User: The target is pyrroloquinoline quinone biosynthesis protein PqqD from candidate division MSBL1: MELSKHAKVRMEKFGAVIFDTLKEDVFTTNEQGAEIVQLLQNGKSQREIIEELTNRYDENHDDIASDVNNFLDELAEKEILVGVE

The starting nanobody, numbered sequentially, is: QVQLVESGGGSVQAGGSLRLSCAASGYISSSGLMAWFRQAPGKGDERVAVIFLGDGDTNYADSVKGRFTISQDNAKNTVYLQMNSLKPEDTALYYCASLDPSSRFRLEFNWGQGTQVTVSS

A model of the two together, with the target as the first chain:
Amino acid sequence: MELSKHAKVRMEKFGAVIFDTLKEDVFTTNEQGAEIVQLLQNGKSQREIIEELTNRYDENHDDIASDVNNFLDELAEKEILVGVE
Amino acid sequence: QVQLVESGGGSVQAGGSLRLSCAASGYISSSGLMAWFRQAPGKGDERVAVIFLGDGDTNYADSVKGRFTISQDNAKNTVYLQMNSLKPEDTALYYCASLDPSSRFRLEFNWGQGTQVTVSS
């Protein structure tokens, strides 16, 4: 999976802003969501993202996995994330 | 916590100008983001303009580039939309928006009641 070529990412202190240049839409995240976006830009898989956040936040793996899955599903629904298997 | 109050709407003939104001009461991060959206009759919401409050950078929908300008008042929590060369297709309810938390990883726009702009030929 990877970010769409139409998704232009802008990092801010509050999080990430993703402009969809095809749909002219805007998707916004907080700081933790921006970390996921950065990991996607670095070619990380869903499993790798879940493992990274589980380690960073010292949280229950299943809770992190559920939240990450919901976030990635939203990105895929909006066609910001492509190649979701 | 944040209340957004839009003003400056009205009726104008095509080719005219209007300036919309959005006053925010409450906390808006100085590195945050504010936007103007519009909803035309029978259509969905359209992002018109965005301003990044930290550095003043802007982004516009293609349909308004060169005609509309978003700006911020110095320390007053107020954002403006200057609308020039107005066309009948600019007729819409215009509303301003700021970012609120919506889920673990998301911010989403929170907006006011809006101000009506009507452009007649």

All structures and outcomes here are computed predictions, with no binding measurements behind them.

What do the binder swaps D55E and L99M do?

Advisor: Asp55 in CDR2 forms a salt bridge with target Arg10, while Leu99 in CDR3 rests against target Phe14 and Thr28. The mutant ranks far worse, so the starting design remains the parent sequence. The model cannot place it reliably; side-chain shape may matter even when chemistry is conserved.

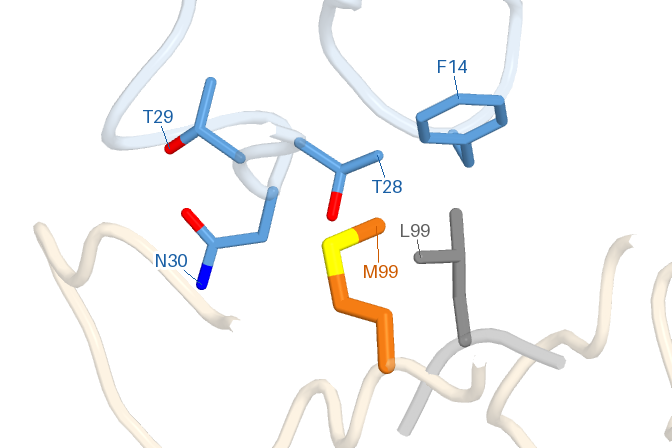
L99M near target Phe14 and Thr28, with the old side chain gray, the new one orange and target residues blue. Here and below, any dashes link polar atoms that lie close in one sampled model; the text goes by what most predictions agree on, which may be fewer bonds.

User: What about G32S, N59G and L99P?

Advisor: Gly32 in CDR1 grazes target Phe14, which Leu99 also contacts, and Asn59 in CDR2 meets target Phe19. This is a large predicted loss. No dependable pose emerges, perhaps because proline distorts CDR3 or glycine gives up packing.

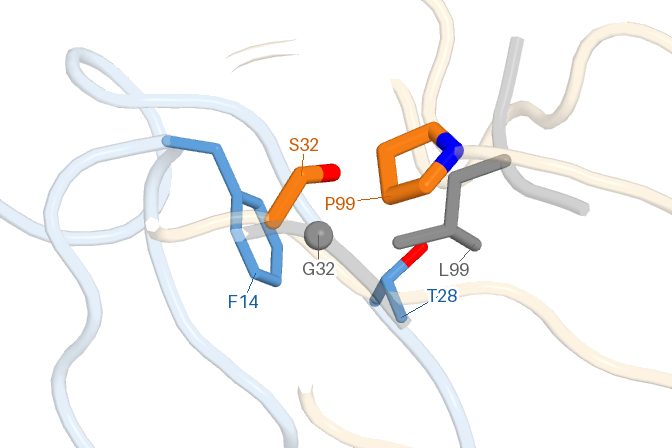
L99P and G32S with target Phe14 and Thr28.

User: And S31G with E108D?

Advisor: Ser31 in CDR1 brushes target Lys13 and Phe14; Glu108 in CDR3 lies near the target's like-charged Glu74. The result is a much poorer predicted binder. Gly31 still skims Phe14 and Asp108 grazes target Thr28, small changes that don't explain the drop.

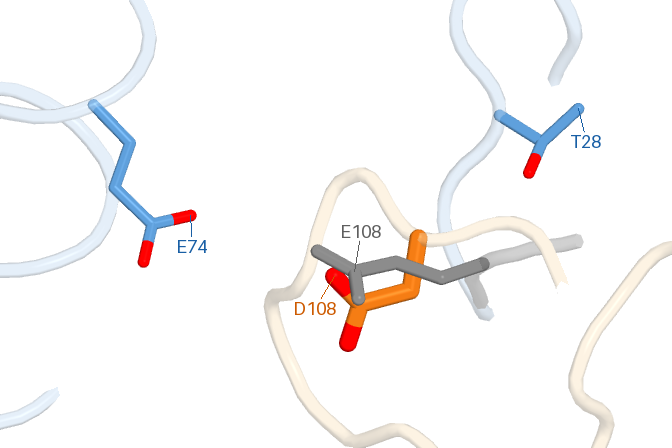
E108D with target Thr28 and Glu74.

User: How do L99H and F109V fare?

Advisor: Leu99 contacts target Phe14 and Thr28, and Phe109 in CDR3 covers target Val26. By the model, this mutant is far less likely to bind. Its placement is uncertain, but a polar histidine and a smaller valine could erode hydrophobic packing.

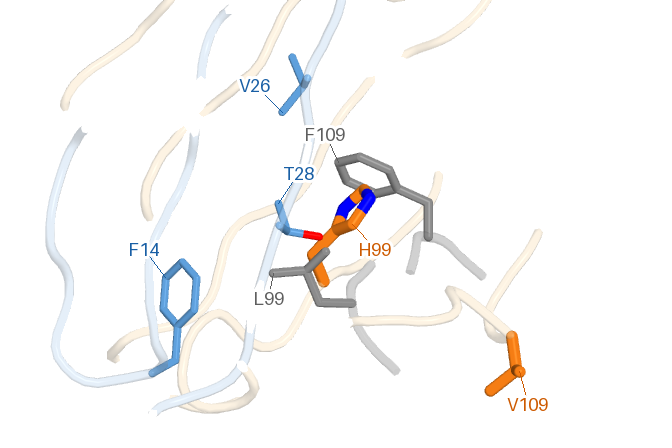
L99H and F109V, laid onto the earlier pose, with target Phe14, Val26 and Thr28.

User: What happens with S31N, G32Y and R106K?

Advisor: Ser31 and Gly32 lightly touch target Phe14. Arg106 in CDR3 lies against target Phe27 and Phe71, hydrogen-bonds to Thr28's backbone and pairs with Glu74. The mutant ranks far worse, without a trustworthy pose. Lysine may fail to reproduce arginine's hydrogen bonding, though the CDR1 swaps could contribute.

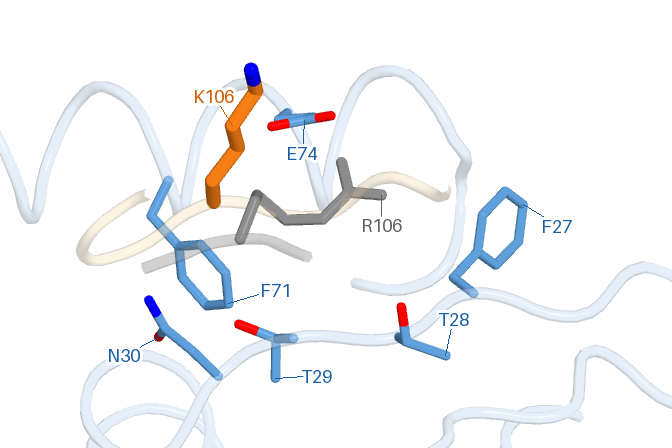
R106K with target Phe27, Thr28, Phe71 and Glu74.

User: What about S30L and D100I?

Advisor: Neither Ser30 in CDR1 nor Asp100 in CDR3 consistently touches the target. The mutant ranks better and becomes the parent sequence. The new residues make no lasting contact either, leaving the gain unexplained.

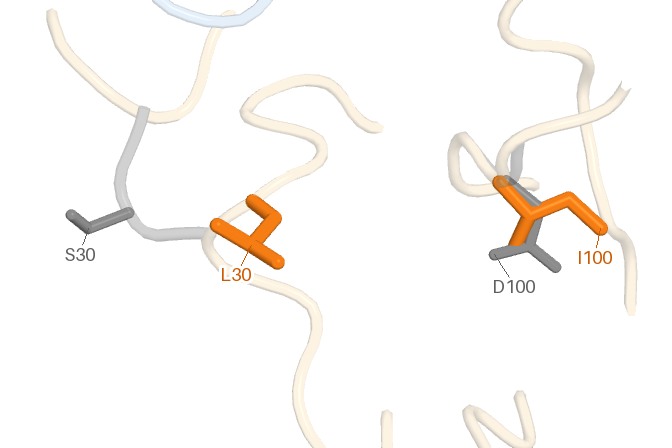
S30L and D100I, with the old binder laid onto the new pose.

User: And L99G, F105L and F109I?

Advisor: Phe105 in CDR3 nestles among target helix residues, including Ile36, Leu53, Val68 and Phe71. Leu99 and Phe109 cover target Phe14, Thr28 and Val26. The predicted loss is large. The model finds no convincing placement, plausibly because all three swaps remove hydrophobic bulk.

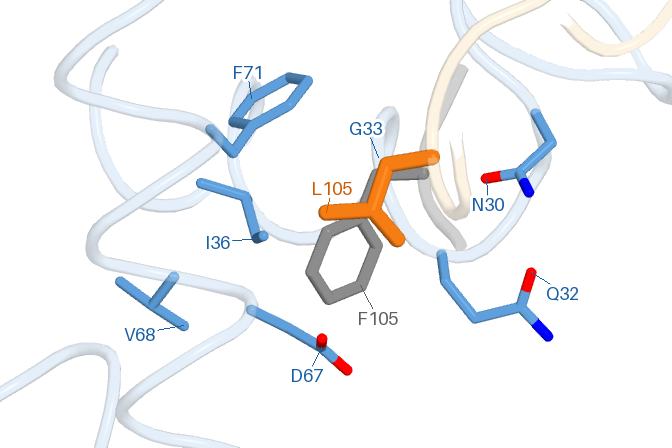
F105L with target Ile36, Val68 and Phe71.

User: What do R104T, F105V and R106H do?

Advisor: Arg104 in CDR3 forms salt bridges with target Glu59 and Asp67 and hydrogen-bonds to Gln32. Phe105 fills the helical pocket, and Arg106 pairs with target Glu74. This mutant is a far poorer predicted binder. Those salt bridges vanish, although His106 hydrogen-bonds to Glu74, and Val105 packs only against target Asn30 and Phe71. Lost charge and an underfilled pocket probably outweigh new framework contacts.

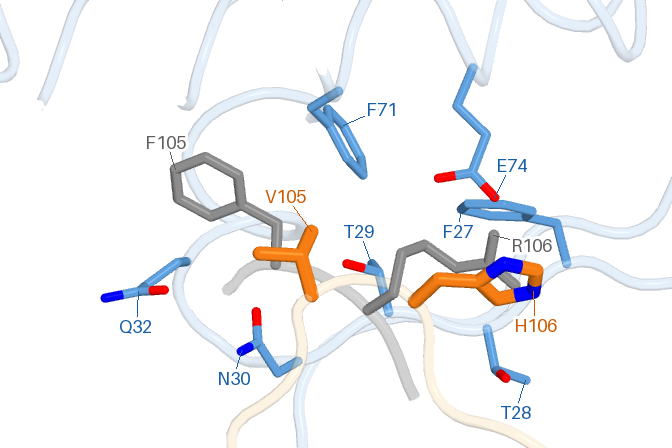
F105V and R106H with target Phe27, Asn30, Phe71 and Glu74.

User: How about L30S, F52Y and E108D?

Advisor: Phe52 in CDR2 lies across target Arg10, Glu12, Val17 and Phe19; Leu30 has no stable contact, and Glu108 sits near target Glu74. The mutant ranks much worse. Tyr52 meets target Lys13 instead, while Ser30 and Asp108 hold no contact. The added hydroxyl may suit the original patch poorly.

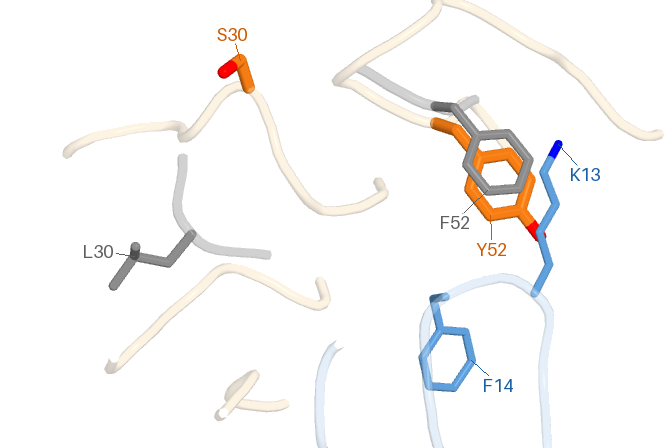
F52Y and L30S, with the old binder laid onto the new pose, alongside target Lys13 and Phe14.

User: And L30A, L33I and F52L?

Advisor: Leu30 has no regular partner, Leu33 in CDR1 contacts target Phe14 and Val17, and Phe52 covers that same strand patch. A large predicted loss follows. Ala30 stays free and Ile33 keeps both partners, but Leu52 retains only target Glu12, suggesting the patch needs a broad ring.

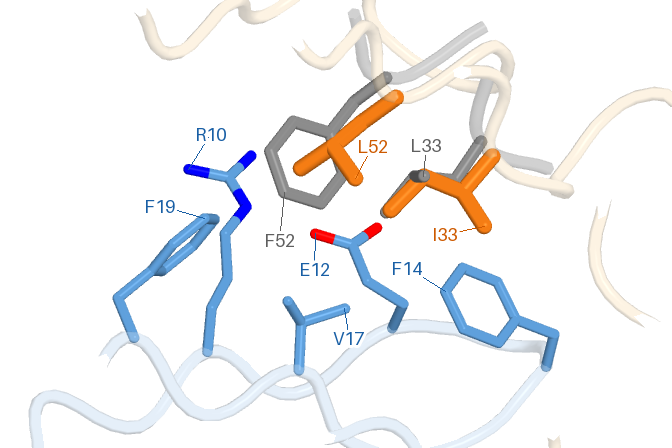
F52L and L33I with target Arg10, Glu12, Phe14, Val17 and Phe19.

User: What about S29D, G32F and S102G?

Advisor: Gly32 only brushes target Phe14; Ser29 in CDR1 and Ser102 in CDR3 lack persistent contacts. This better predicted binder becomes the parent sequence. Of the new residues, only Phe32 engages, against target Glu12, Phe14, Gly15 and Val17. Its ring may compensate as binder Leu33 and Leu99 release Phe14, though its effect isn't isolated.

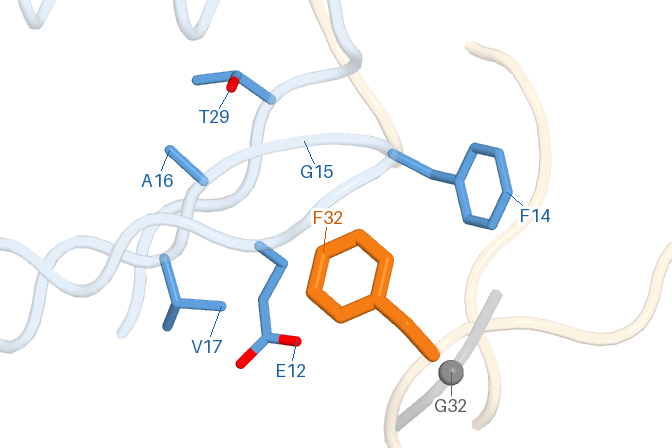
G32F with target Glu12, Phe14, Gly15 and Val17.

User: How do F32H and L99N fare?

Advisor: Phe32 covers the target's Phe14 loop, and Leu99 meets target Thr28. The model makes this mutant much less likely to bind. Asn99 keeps Thr28, but His32 merely grazes Phe14, and binder Phe105 loses its backbone bond to target Asn30. Polar replacements may loosen the wider interface.

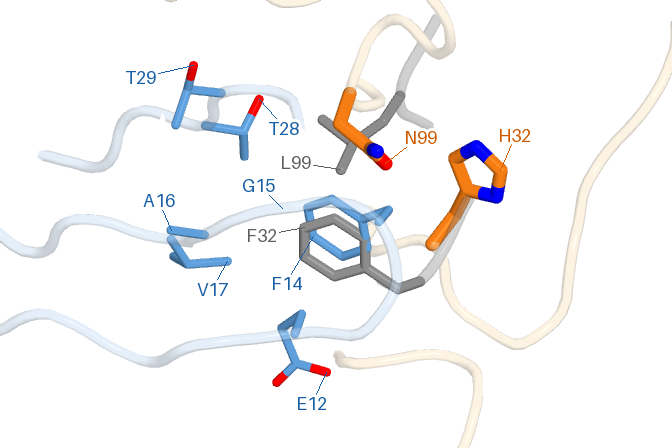
F32H and L99N with target Phe14, Val17 and Thr28.

User: And R104H with F105T?

Advisor: Arg104 pairs with target Glu59 and Asp67, beside Phe105 in the pocket. The mutant ranks far worse. It cannot be positioned reliably, probably reflecting the removal of both charge and hydrophobic bulk.

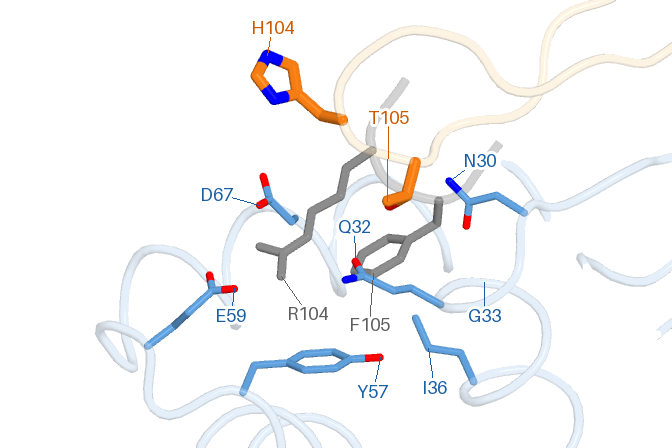
F105T and R104H, laid onto the earlier pose, with target Ile36, Glu59 and Asp67.

User: What do I28T, S31G and G102A do?

Advisor: Ile28 and Ser31 in CDR1, like Gly102, have no sustained target contact. Still, the predicted loss is large. Their replacements have none either, but binder Arg106 loses target Phe71 and its bond to Thr28, hinting at an indirect change in loop shape.

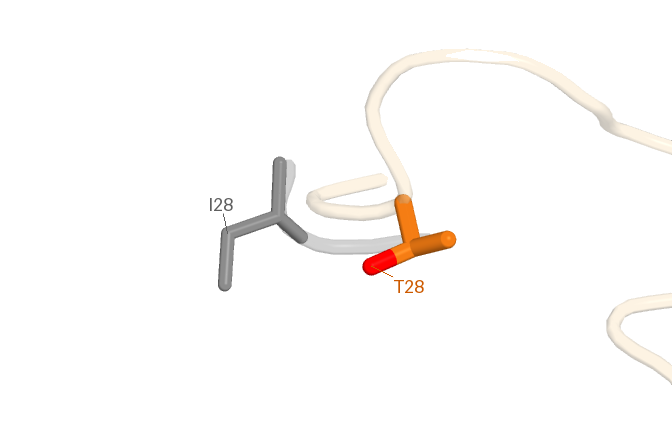
I28T, with no target residue near enough to draw.

User: What about S31D, G54E and E108D?

Advisor: Ser31 and CDR2's Gly54 lack steady partners, while Glu108 skims target Thr28. This is a predicted gain, and the swaps join the parent sequence. Their own contacts stay much the same, but framework Phe37, Glu46 and Arg47 gain contacts around target Glu24 and Val26, while binder Phe32 keeps only target Phe14. A shift in seating may help. E108D also appears in two losing mutants, so it cannot be credited alone.

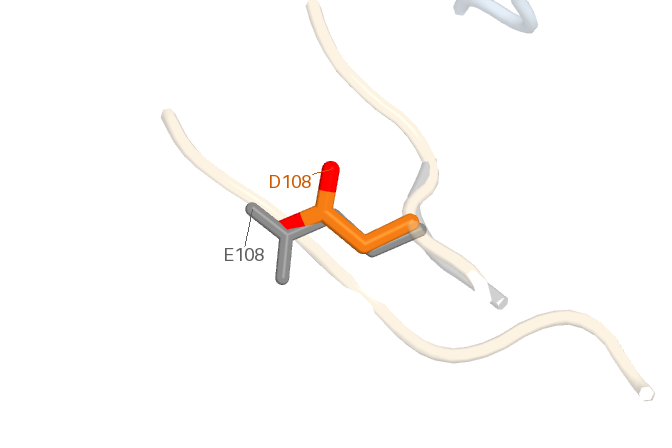
E108D, with no target residue near enough to draw.

User: And F105H with R106H?

Advisor: Phe105 occupies the pocket, and Arg106 spans target Phe27, Thr28, Phe71 and Glu74. The mutant is a much poorer predicted binder. His105 misses target Leu53 and Val68; His106 keeps target Phe27 and hydrogen-bonds to Glu74 without a salt bridge. Histidine seems too polar for one role and too short and weakly charged for the other.

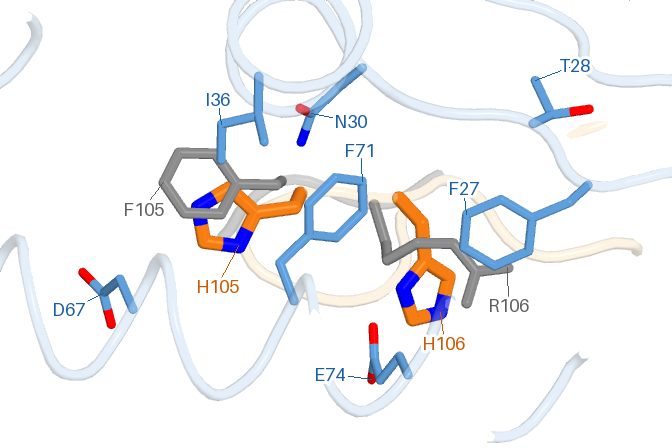
F105H and R106H with target Phe27, Ile36, Phe71 and Glu74.

User: Which design is best overall?

Advisor: The one carrying S29D, S30L, S31D, G32F, G54E, D100I, S102G and E108D, which ranks far better than the start and has a confidently predicted interface: QVQLVESGGGSVQAGGSLRLSCAASGYIDLDFLMAWFRQAPGKGDERVAVIFLEDGDTNYADSVKGRFTISQDNAKNTVYLQMNSLKPEDTALYYCASLIPGSRFRLDFNWGQGTQVTVSS

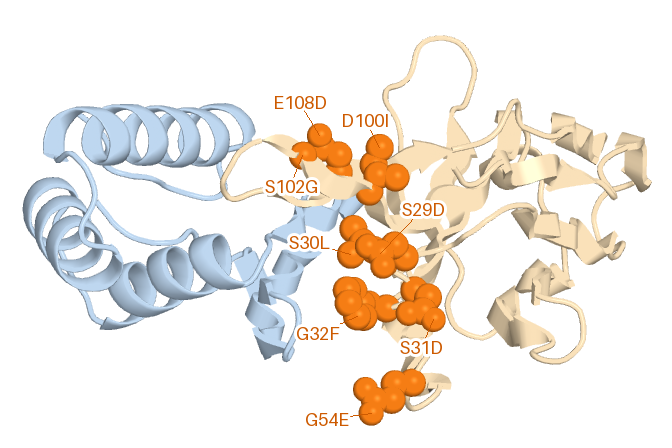
The final complex, target pale blue and binder pale orange, with changed side chains as orange spheres.

User: What does this target want from a binder?

Advisor: The predictions favor a CDR3 with Phe105 in the hydrophobic helical pocket, flanked by Arg104 and Arg106 facing target Glu59, Asp67 and Glu74. The backbones of binder Phe105 and Leu107 pair with target Asn30 and Thr28.

They also favor Phe52 on the target's strands, acidic Asp55 and Asp57 beside target Arg10, and hydrophobic Phe32, Leu99 and Phe109 over target Phe14, Thr28 and Val26, with framework Arg47 holding target Glu24.

Because the swaps come in groups, individual roles remain inferences. The pattern argues against shrinking those hydrophobic anchors, making them polar, replacing the CDR3 arginines or putting glycine at binder position 31.